# Maturing a nanobody against a bacterial tetratricopeptide repeat protein

A single arginine gives this binding site its most distinctive feature: a positive charge on a helical surface otherwise rich in leucine, isoleucine and methionine. The surface belongs to a tetratricopeptide repeat protein from Bacteria, and the binder was a nanobody. All structures and all changes in binding described here were computed; none was measured at the bench.

Target sequence: MKIWIMIALVFGFSLTSHAYTNTQPVPRDQAMTYIIKYSGSTTNAGKEKVLNQFDTLIRQHPDDIALRQLYSDLLIVDTRYDKAITQLNIINQDTQVPSLKLMECMLTERIKLPHNICYRDVISLFEKNNLKDFNYLLALHLGESPDFELHKKNWLETHTLSDEQKKVIALNPRALVNTYYP

Starting nanobody sequence: QVQLVESGGGSVQAGGSLRLSCAASGSTSSIWIMGWFRQAPGKEREGVAALFITDGSTYYADSVKGRFTVSLDNAKNTVYLQMNSLKPEDTALYYCAALPRRFVLRSRGRQLAYWGQGTQVTVSA

A model of the two together, with the target as the first chain:
């Protein structure tokens, strides 16, 4: 029987054996520990300590993009937007993921840096990838594109907006970033 | 939106076992990590165990390694915490948390995760 049995065999067995022989935590496990410790911490000092430990982990694994994405998320939670932009800029140089570029643009606006070119570029990136999801609609809104109303109409013909999505597209685009990145 | 419903808490004697369940509903395709936290009276909340949904990787706090096991039922969108060899110091309110993949939006007022209501675990000597 079947393709999925062969796929399971290919993916399953050698990596886990290697992991069991190494007593050092893999970088993802360390990052998870820091996310968990940050989430549980109730003091600014405890949160700061965890962020510093995570920064050290990033420096030890500078090419691990997944690790940088985790770090940027935690930096955003802690409202360290300038540091999160640094991580997102590194991530976005080679990954070309439109939603991550849009996040970089929104944070750039949040800290009052020039952002018009960023929104124009991310709209183009969505279009090059033929991605017409809600994040594209959001990019058109934030970039004040003349295409926003048509794309919203087309989106609503095939999708239902959540209550949160309705609030997002109803806000003035210049107020939206401060509402969601306070 | 993700809703988390915890169950399986209760009272047990030291050395006993309990299995906690956390059923996730709503926009669950965005969930990337599910984890368990606990908070005992007078102590800080601490992470207990977590599961990366995409590859099955697990995390355990040192205090529970070898005793607790996290697992996933994909068909039910339910994460379990099997707790064996329970000790009185495991007494706490246990929370399920779901960490979504990064999106350009996140819930206003929410930090990193969606949280369940908590379920009490009491281990008597």
């Amino acid at each position: 029987m079947k393709i999925w049995i062969m796929i399971a065999l290919v993916f399953g067995f050698s990596l886990t054996s290697h992991a069991y022989t190494n007593t050092q935590p893999v970088p993802r496990d360390q990052a998870m520990t820091y996310i968990i410790k940050y989430s549980g911490s109730t003091t600014n000092a405890g949160k700061e300590k965890v962020l510093n430990q995570f920064d050290t982990l990033i420096r030890q694994h500078p090419d691990d993009i997944a690790l940088r994405q985790l770090y940027s998320d935690l930096l955003i939670v802690d409202t360290r937007y300038d540091k999160a932009i640094t991580q997102l800029n590194i991530i976005n140089q080679d990954t070309q993921v439109p939603s991550l570029k849009l996040m970089e643009c929104m944070l750039t606006e949040r800290i009052k840096l020039p952002h018009n070119i960023c929104y124009r570029d991310v709209i183009s990136l969505f279009e090059k990838n033929n991605l017409k999801d809600f994040n594209y609609l959001l990019a058109l809104h934030l970039g004040e594109s003349p295409d926003f109303e048509l794309h919203k109409k087309n989106w609503l013909e095939t999708h239902t907006l959540s209550d949160e999505q309705k609030k997002v597209i109803a806000l003035n685009p210049r107020a939206l970033v401060n509402t969601y990145y306070p | 939106q993700v809703q988390l419903v915890e169950s399986g808490g209760g009272s047990v004697q030291a050395g006993g076992s309990l299995r906690l369940s956390c059923a996730a509903s709503g926009s669950t395709s965005s969930i990337w990590i599910m984890g368990w936290f606990r908070q005992a009276p007078g102590k800080e909340r601490e992470g207990v165990a977590a599961l990366f949904i995409t590859d099955g990787s697990t995390y355990y706090a040192d205090s529970v390694k070898g005793r607790f096991t996290v697992s996933l039922d994909n068909a039910k969108n339910t994460v379990y915490l099997q707790m064996n060899s329970l000790k009185p110091e495991d007494t706490a309110l246990y929370y399920c948390a779901a960490l979504p993949r990064r999106f350009v939006l996140r819930s206003r007022g929410r930090q990193l995760a969606y949280w369940g209501q908590g379920t009490q675990v009491t281990v008597s000597a």

Residues were numbered sequentially along each chain, so the nanobody numbers follow no antibody scheme. The arginine was the target's R28, and in the starting model the binder's D55, in CDR2, formed a salt bridge with it. Nearby, the CDR2 residues A50, F52 and Y59 covered the target's M32, T33 and I36, while W32 of CDR1 lay against L70. The long CDR3 reached the rest of the site. There V104 and L105 met a nonpolar patch that included L102, M103, L138 and V168, and L112 rested on V77. Each mutant below was compared with the current lead, which at first was this starting design.

## 1. Y59->P, L105->M and L112->M

This mutant combined a CDR2 mutation, Y59->P, with two in CDR3, L105->M and L112->M, and together they were expected to hurt binding. In the lead, Y59 covered the target's T33 and I36, L105 sat among L138, V168 and Y180, and L112 touched V77. The model gave no reliable placement for the new side chains, so their contacts could not be read. One plausible cost was the loss of the tyrosine's aromatic ring beside T33 and I36, but the mutations were not separated. The starting design remained the lead.

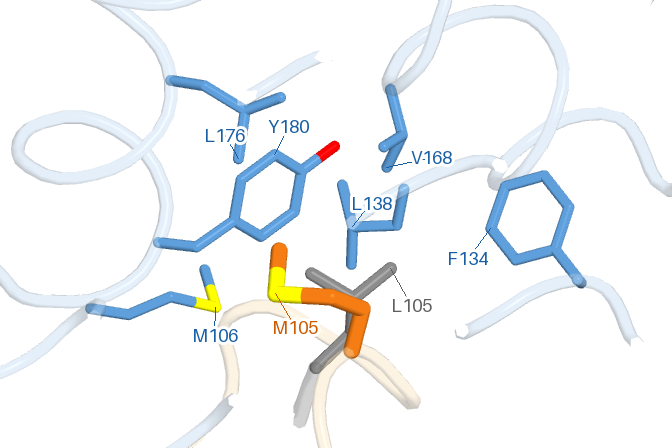
Close-up of L105->M near target residues M106, L138, V168 and Y180, with the old side chain in gray, the new one in orange and the target's residues in blue. Here and below, any dashes link polar atoms that lie close in one sampled model; a bond that most other predictions lack is treated as absent in the text.

## 2. L99->I, R102->L and G109->A

Three CDR3 mutations, L99->I, R102->L and G109->A, were together expected to help binding, and the mutant became the current lead. R102 had only grazed the target's D73 and M103, whereas L102 lay firmly against D73 and V77. I99 stayed a marginal neighbor of I35, now also near I36 and S39, and A109 met P182 where G109 had made no steady contact. The nonpolar leucine probably suited V77 better than a charged arginine did. The pose also shifted, so the gain belonged to the set.

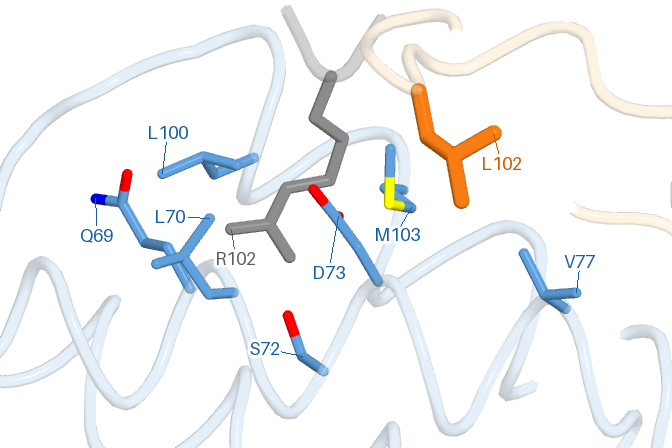
Close-up of R102->L near target residues D73, V77 and M103.

## 3. I33->W and L105->V

The next mutant paired I33->W in CDR1 with L105->V in CDR3, and a large loss of binding was predicted. W33 exchanged the old contact with the target's M32 for contacts with I35 and I36. V105, however, held on to nothing, where L105 had touched L138, V168 and Y180. As the pose moved, F103 gained N135, but V104 lost L102 and L112 lost Y38. The emptied contact at position 105 was the likeliest cost, although W33 could have contributed. The lead did not change.

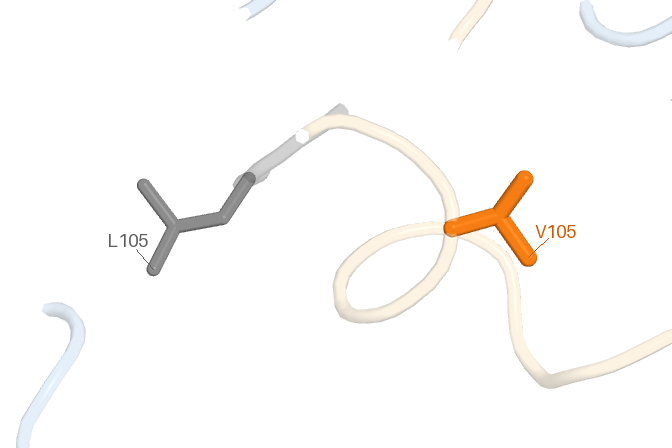
Close-up of L105->V, with the old binder laid onto the new pose and no target residue close enough to be drawn.

## 4. Y59->V, L105->I and R110->L

With Y59->V in CDR2 and L105->I and R110->L in CDR3, binding was expected to suffer badly. R110 had been a busy residue in the lead: it formed a salt bridge with the target's D78 and a hydrogen bond to N44, though it also lay near the like-charged K47. Y59 had covered M32, T33 and I36, and L105 its usual nonpolar neighbors. None of the three replacements could be placed with confidence. Leucine carries no charge to pair with D78, which may account for part of the loss. The mutant was set aside.

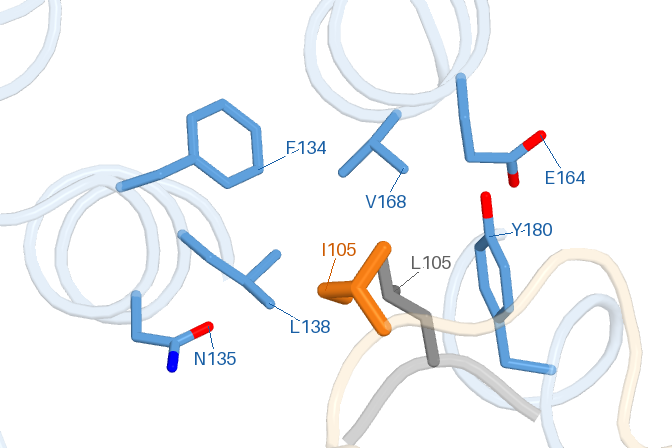
Close-up of L105->I near target residues L138, E164, V168 and Y180.

## 5. R106->S and R108->S

Two CDR3 arginines were replaced in this mutant, R106->S and R108->S, and the change was expected to hurt. R106 had made only glancing contact with the target's V77, Y180, Y181 and P182, and S106 made none that lasted. Position 108 had no steady contact before or after. The pose shifted, and R110 gained P182. The shorter serine at position 106 probably gave up some reach, but such light contacts did not fully explain the result. The lead from the second mutant stood.

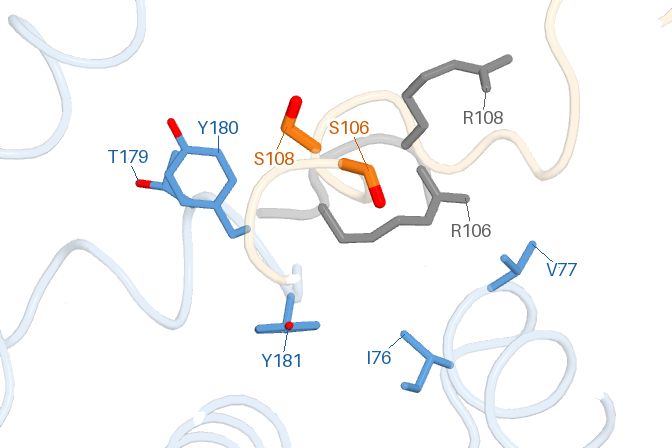
Close-up of R106->S and R108->S near target residues V77, T179, Y180 and Y181.

## 6. L112->I

Tested alone, the CDR3 mutation L112->I was expected to make little difference. L112 had touched the target's Y38, S39 and V77; I112 kept S39 and V77 but let go of Y38, while W32 gained M32 as the pose adjusted. Leucine and isoleucine are both nonpolar and equal in size, which probably explains the near-neutral result. With no advantage predicted, the lead kept its leucine.

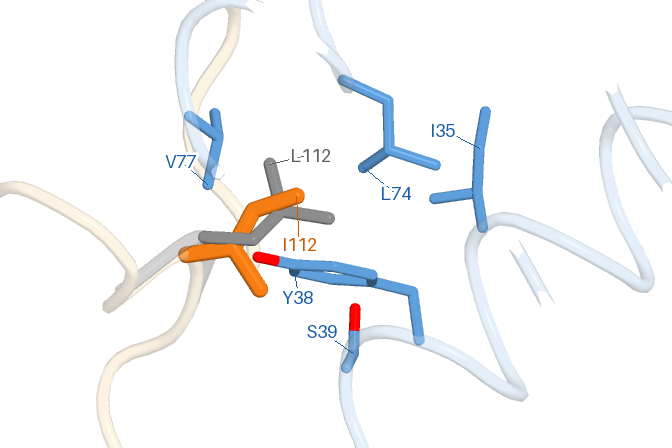
Close-up of L112->I near target residues Y38, S39 and V77.

## 7. I33->A and F52->N

I33->A in CDR1 and F52->N in CDR2 left predicted binding about where it was. A33 lost the contact that I33 had made with the target's M32, while N52 still touched that methionine. Elsewhere, L105 gained L102 and M106 but lost V168, V104 lost L102, and S107 formed a hydrogen bond to E164. These gains may have offset the smaller side chain at position 33. Neither mutation was carried forward.

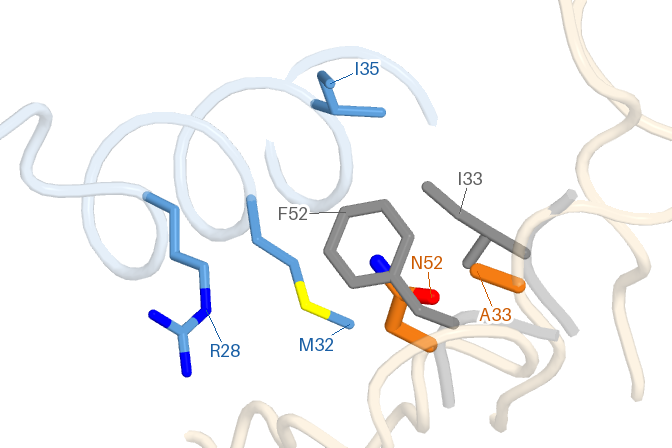
Close-up of F52->N and I33->A near target residues R28, M32 and I35.

## 8. A109->L and R110->E

Neighboring CDR3 residues changed here, A109->L and R110->E, and the pair was expected to hurt binding severely. In the lead, A109 touched the target's P182 and R110 held D78 by a salt bridge and N44 by a hydrogen bond. The mutant had no dependable pose, so its new contacts remained unknown. Glutamate reverses the charge at position 110 and would be expected to repel D78, though it might have welcomed K47. The share due to L109 could not be separated. The lead was unchanged.

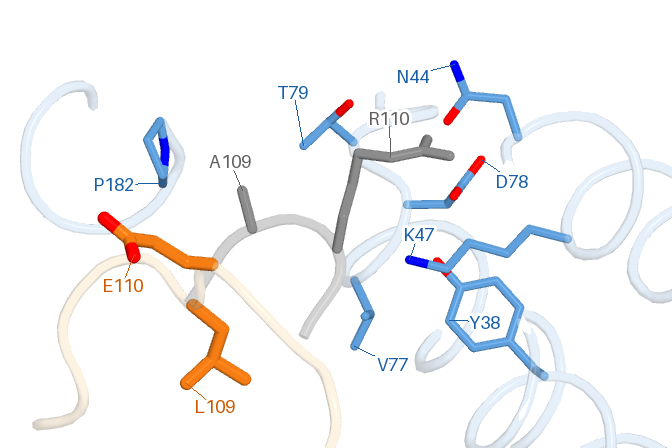
Close-up of R110->E and A109->L near target residues N44, K47, D78 and P182, with the mutant laid onto the earlier design's pose.

## 9. F52->Y, R108->L and R110->M

This mutant carried F52->Y in CDR2 with R108->L and R110->M in CDR3, and its binding was predicted to be worse. Some contacts grew: Y52 kept the target's M32 and added R28, and L108 found Y180. M110 touched P182 but lost the salt bridge with D78 and the hydrogen bond to N44. The loss of that positive charge probably outweighed the added contacts, although the pose had shifted and the mutations came together. The lead survived again.

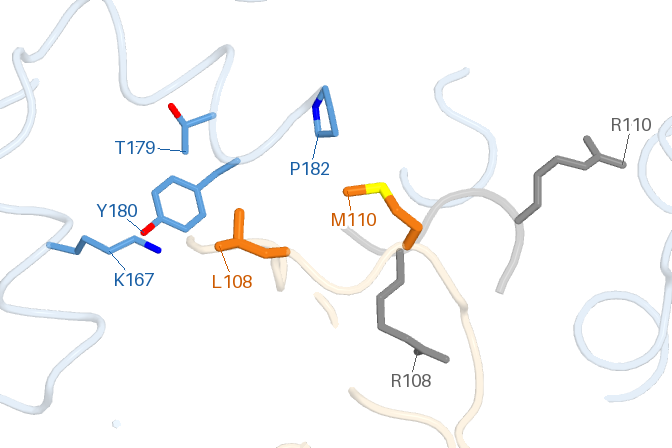
Close-up of R110->M and R108->L near target residues T179, Y180 and P182, with the old binder laid onto the new pose.

## 10. W32->F and V104->G

W32->F in CDR1 and V104->G in CDR3 were together expected to help, and the mutant became the current lead. On local contacts alone this was surprising. F32 kept the target's L70 but lost I35, and G104 only skirted D73, L100 and M103 where V104 had met L102, M103 and L138 and made a backbone hydrogen bond to Y181. L105 also lost L138 and V168. In return, F103 gained contacts with Q69 and L100 and a backbone hydrogen bond to D73. This new role for F103 may underlie the improvement.

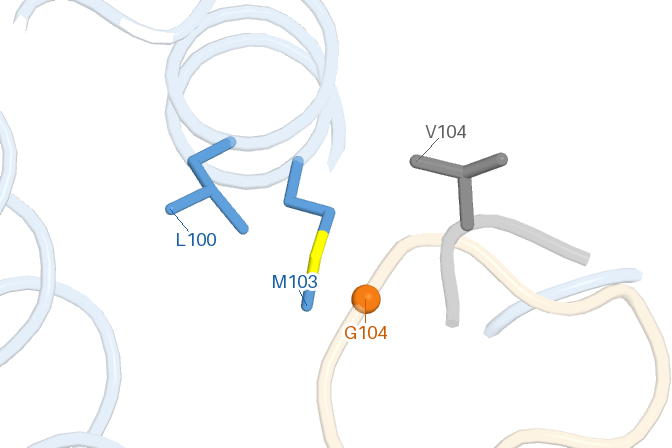
Close-up of V104->G near target residues L100 and M103, with the old binder laid onto the new pose.

## 11. L51->D, R106->K and A109->G

Combining L51->D in CDR2 with R106->K and A109->G in CDR3 was expected to weaken binding. K106 did well locally, forming a salt bridge with the target's E164 and touching Y180, which R106 had only grazed. D51 lost a marginal contact with M32, and G109 gave up Y181 for a faint brush with V77. R110 gained hydrogen bonds to N44 and, through its backbone, to K47, whose like charge lay close. Meanwhile A50 lost I36, and L105 lost L102 and M103. Those lost nonpolar contacts probably outweighed the new salt bridge. The lead was retained.

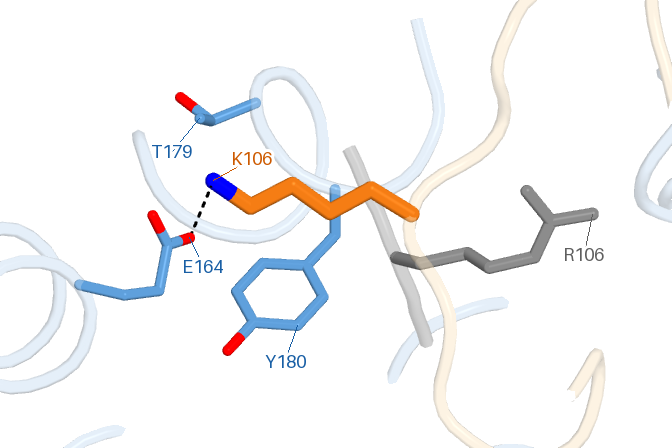
Close-up of R106->K near target residues E164, T179 and Y180, with the old binder laid onto the new pose.

## 12. L105->P

The single CDR3 mutation L105->P was expected to help binding, and it was carried forward. P105 kept the target's L102, M103, M106 and Y180 and added L138. Around it, L102 of the binder gained a backbone hydrogen bond to D73, F103 gained one to S99, and I33 met I35. F103 paid for this with its contacts to Q69 and L100 and its own backbone bond to D73. Proline is nonpolar, which probably suited the leucines and methionines here. Because nothing else had changed, the predicted gain could be assigned to this mutation.

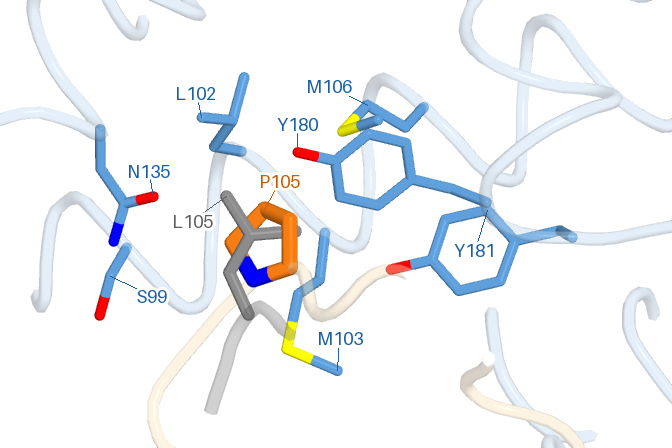
Close-up of L105->P near target residues L102, M103, M106 and Y180.

## 13. P100->I and R108->G

Two further CDR3 mutations, P100->I and R108->G, were expected to improve binding, and the pair entered the current lead. Their own contacts were slight: I100 came near the target's D73, and G108 brushed T179 where R108 had brushed Y180. Other residues adjusted, with F32 gaining I35 and L112 gaining D73, while A109 lost Y181, R110 lost T79 and L112 lost Y38. These exchanges did not clearly explain the improvement, nor did they show which mutation mattered.

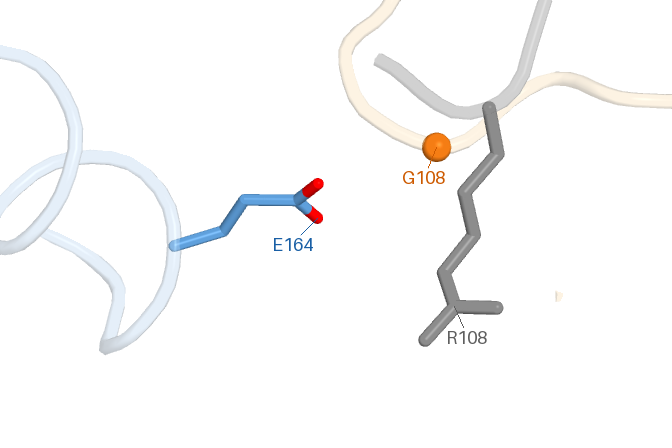
Close-up of R108->G near target residue E164.

## 14. L51->V, Y59->S and S107->Y

L51->V and Y59->S in CDR2, joined by S107->Y in CDR3, were expected to hurt binding. S59 made a hydrogen bond to the target's D29 but lost M32, T33 and I36. Y107 touched E164, T179 and Y180 yet no longer formed the hydrogen bond that S107 had made to E164. V51 had no steady contact. A50 and I99 gained M32, and I99 also gained I36, whereas F32 and I33 lost I35 and F37 lost S39. Serine was probably too small and polar to replace the tyrosine over that nonpolar ground. The lead held.

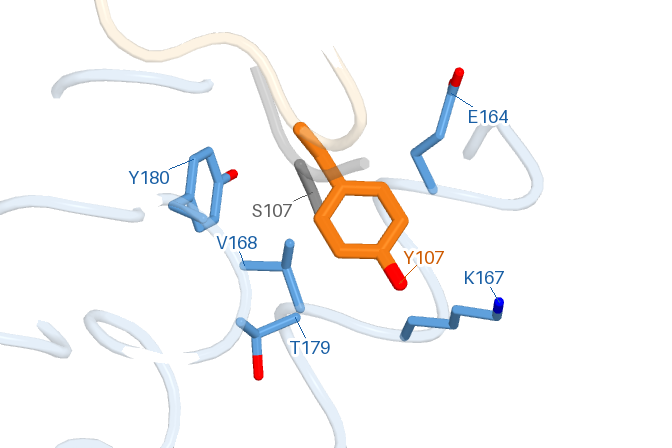
Close-up of S107->Y near target residues E164, T179 and Y180.

## 15. P105->S and S107->G

When P105->S and S107->G were made together in CDR3, the expected harm was large. S105 only grazed the target's Y180, having left L102, M103, M106 and L138, and G107 lost both E164 and Y180. L102 of the binder let go of M103, F103 lost its backbone hydrogen bond to S99, and L112 traded D73 for Y38. F103 did regain L100. A small polar serine was probably a poor match for the nonpolar patch, though the loss at position 107 came with it. The mutant was dropped.

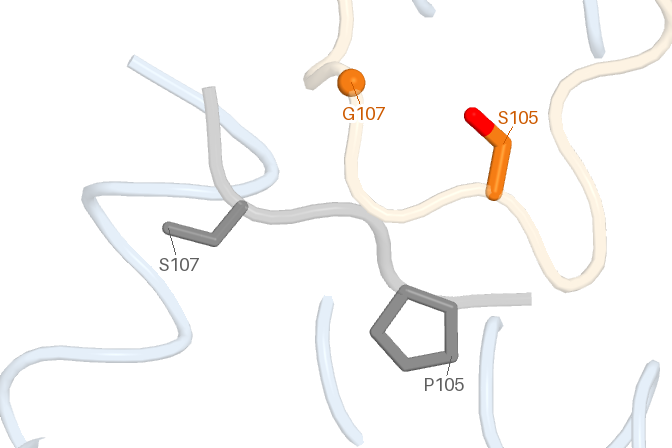
Close-up of P105->S and S107->G, with the old binder laid onto the new pose and no target residue close enough to be drawn.

## 16. Y59->W, P105->N and L112->I

This mutant brought together Y59->W in CDR2 and P105->N and L112->I in CDR3, and was expected to bind far less well. W59 kept the target's M32, T33 and I36 and even added a hydrogen bond to T33. I112 kept L74 and V77 but lost D73. N105, by contrast, merely grazed Y180. R101 gained a contact with D73 and R106 one with Y180, but L102 lost M103, F103 its backbone bond to S99, and S107 its contact with Y180. Polar asparagine probably could not replace proline among the leucines and methionines. The lead was kept.

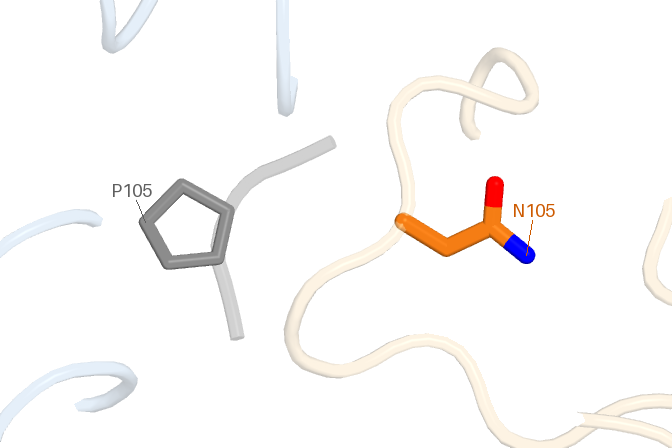
Close-up of P105->N, with the old binder laid onto the new pose and no target residue close enough to be drawn.

## 17. G56->W and R110->W

Tryptophan was introduced in CDR2 by G56->W and in CDR3 by R110->W, and binding was expected to fall sharply. Position 56 had no steady contact before or after. R110, which in this lead hydrogen-bonded to the backbone of the target's T179 and touched P182, gave way to a tryptophan resting on I76 and Y181. G108 formed a backbone bond with T179, but I33 lost I35, Y59 lost M32 and R101 lost its hydrogen bond to Q69. The missing arginine bond probably contributed. The lead stayed in place.

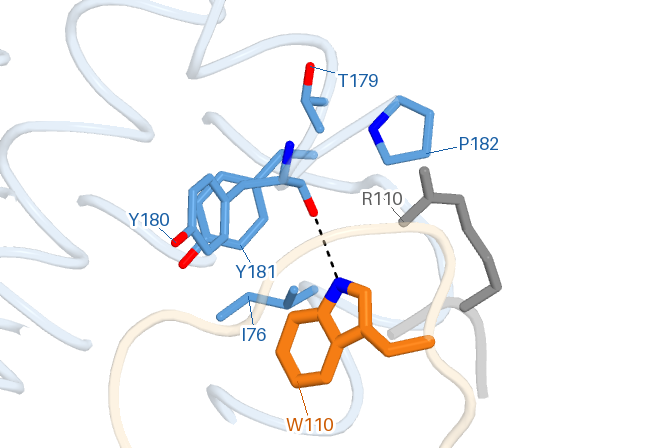
Close-up of R110->W near target residues I76, T179, Y181 and P182.

## 18. D55->W and P105->E

D55->W in CDR2 and P105->E in CDR3 were together expected to hurt binding greatly. W55 touched the target's R28 and M32 but ended the salt bridge with R28. E105 left the nonpolar patch and lingered weakly near D133 and N135. S57 moved its hydrogen bond from R28 to D29, F52 lost R28, and F103 gained M103 as L102 lost it. Replacing the aspartate removed the charge that had matched R28, a likely part of the cost. The lead was not replaced.

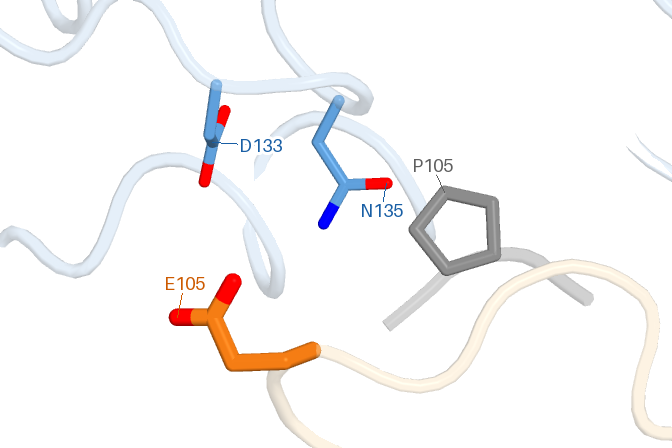
Close-up of P105->E near target residues D133 and N135, with the old binder laid onto the new pose.

## The final design

The best design overall was the lead established by P100->I and R108->G. It also carried L99->I, R102->L, G109->A, W32->F, V104->G and L105->P, and it was expected to bind far better than the starting nanobody.

Final nanobody sequence: QVQLVESGGGSVQAGGSLRLSCAASGSTSSIFIMGWFRQAPGKEREGVAALFITDGSTYYADSVKGRFTVSLDNAKNTVYLQMNSLKPEDTALYYCAAIIRLFGPRSGARQLAYWGQGTQVTVSA

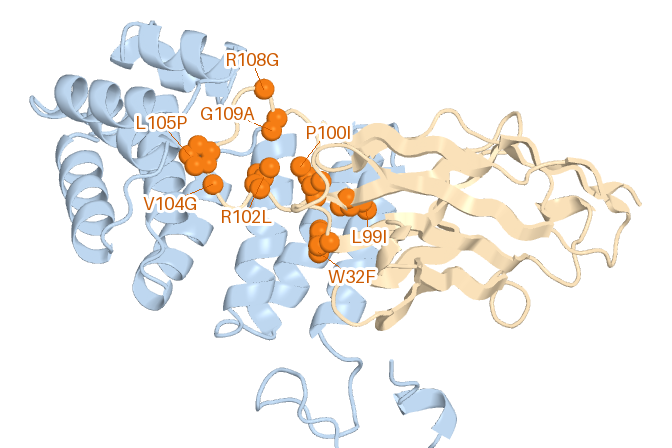
The whole final complex, with the target in pale blue, the binder in pale orange and the side chains that differ from the start shown as orange spheres.

## What this target wanted from a binder

The predictions favored a compact nonpolar residue at position 105, facing the target's L102, M103, M106 and L138. Proline was the clearest choice, since it improved on leucine when changed alone. Serine, asparagine and glutamate all appeared in much weaker mutants, though never alone. Nonpolar character was not the whole answer, because methionine, valine and isoleucine also came with losses when they replaced leucine.

In CDR2, the predictions favored keeping Y59 over M32, T33 and I36. Proline, valine, serine and tryptophan there all belonged to losing combinations, and tryptophan did so despite keeping the contacts. D55 was best left acidic to pair with R28, although its only replacement was tested beside P105->E.

In CDR3, R110 appeared to need its positive charge and hydrogen-bonding ability near the end of the target chain: leucine, glutamate, methionine and tryptophan all accompanied losses. S107 was best kept small and polar beside E164, with the same caution about combined mutations. L102 suited the surface around D73, I76 and M103, while position 112 needed a nonpolar side chain and accepted isoleucine in place of leucine when tested alone.

Finally, the predictions favored judging the whole loop over any single contact. V104->G improved the design, with W32->F, while shedding local contacts, whereas K106 gained a salt bridge in a mutant that lost. The main things to avoid were polar or charged groups at position 105, loss of the arginine at 110, and loss of the tyrosine at 59.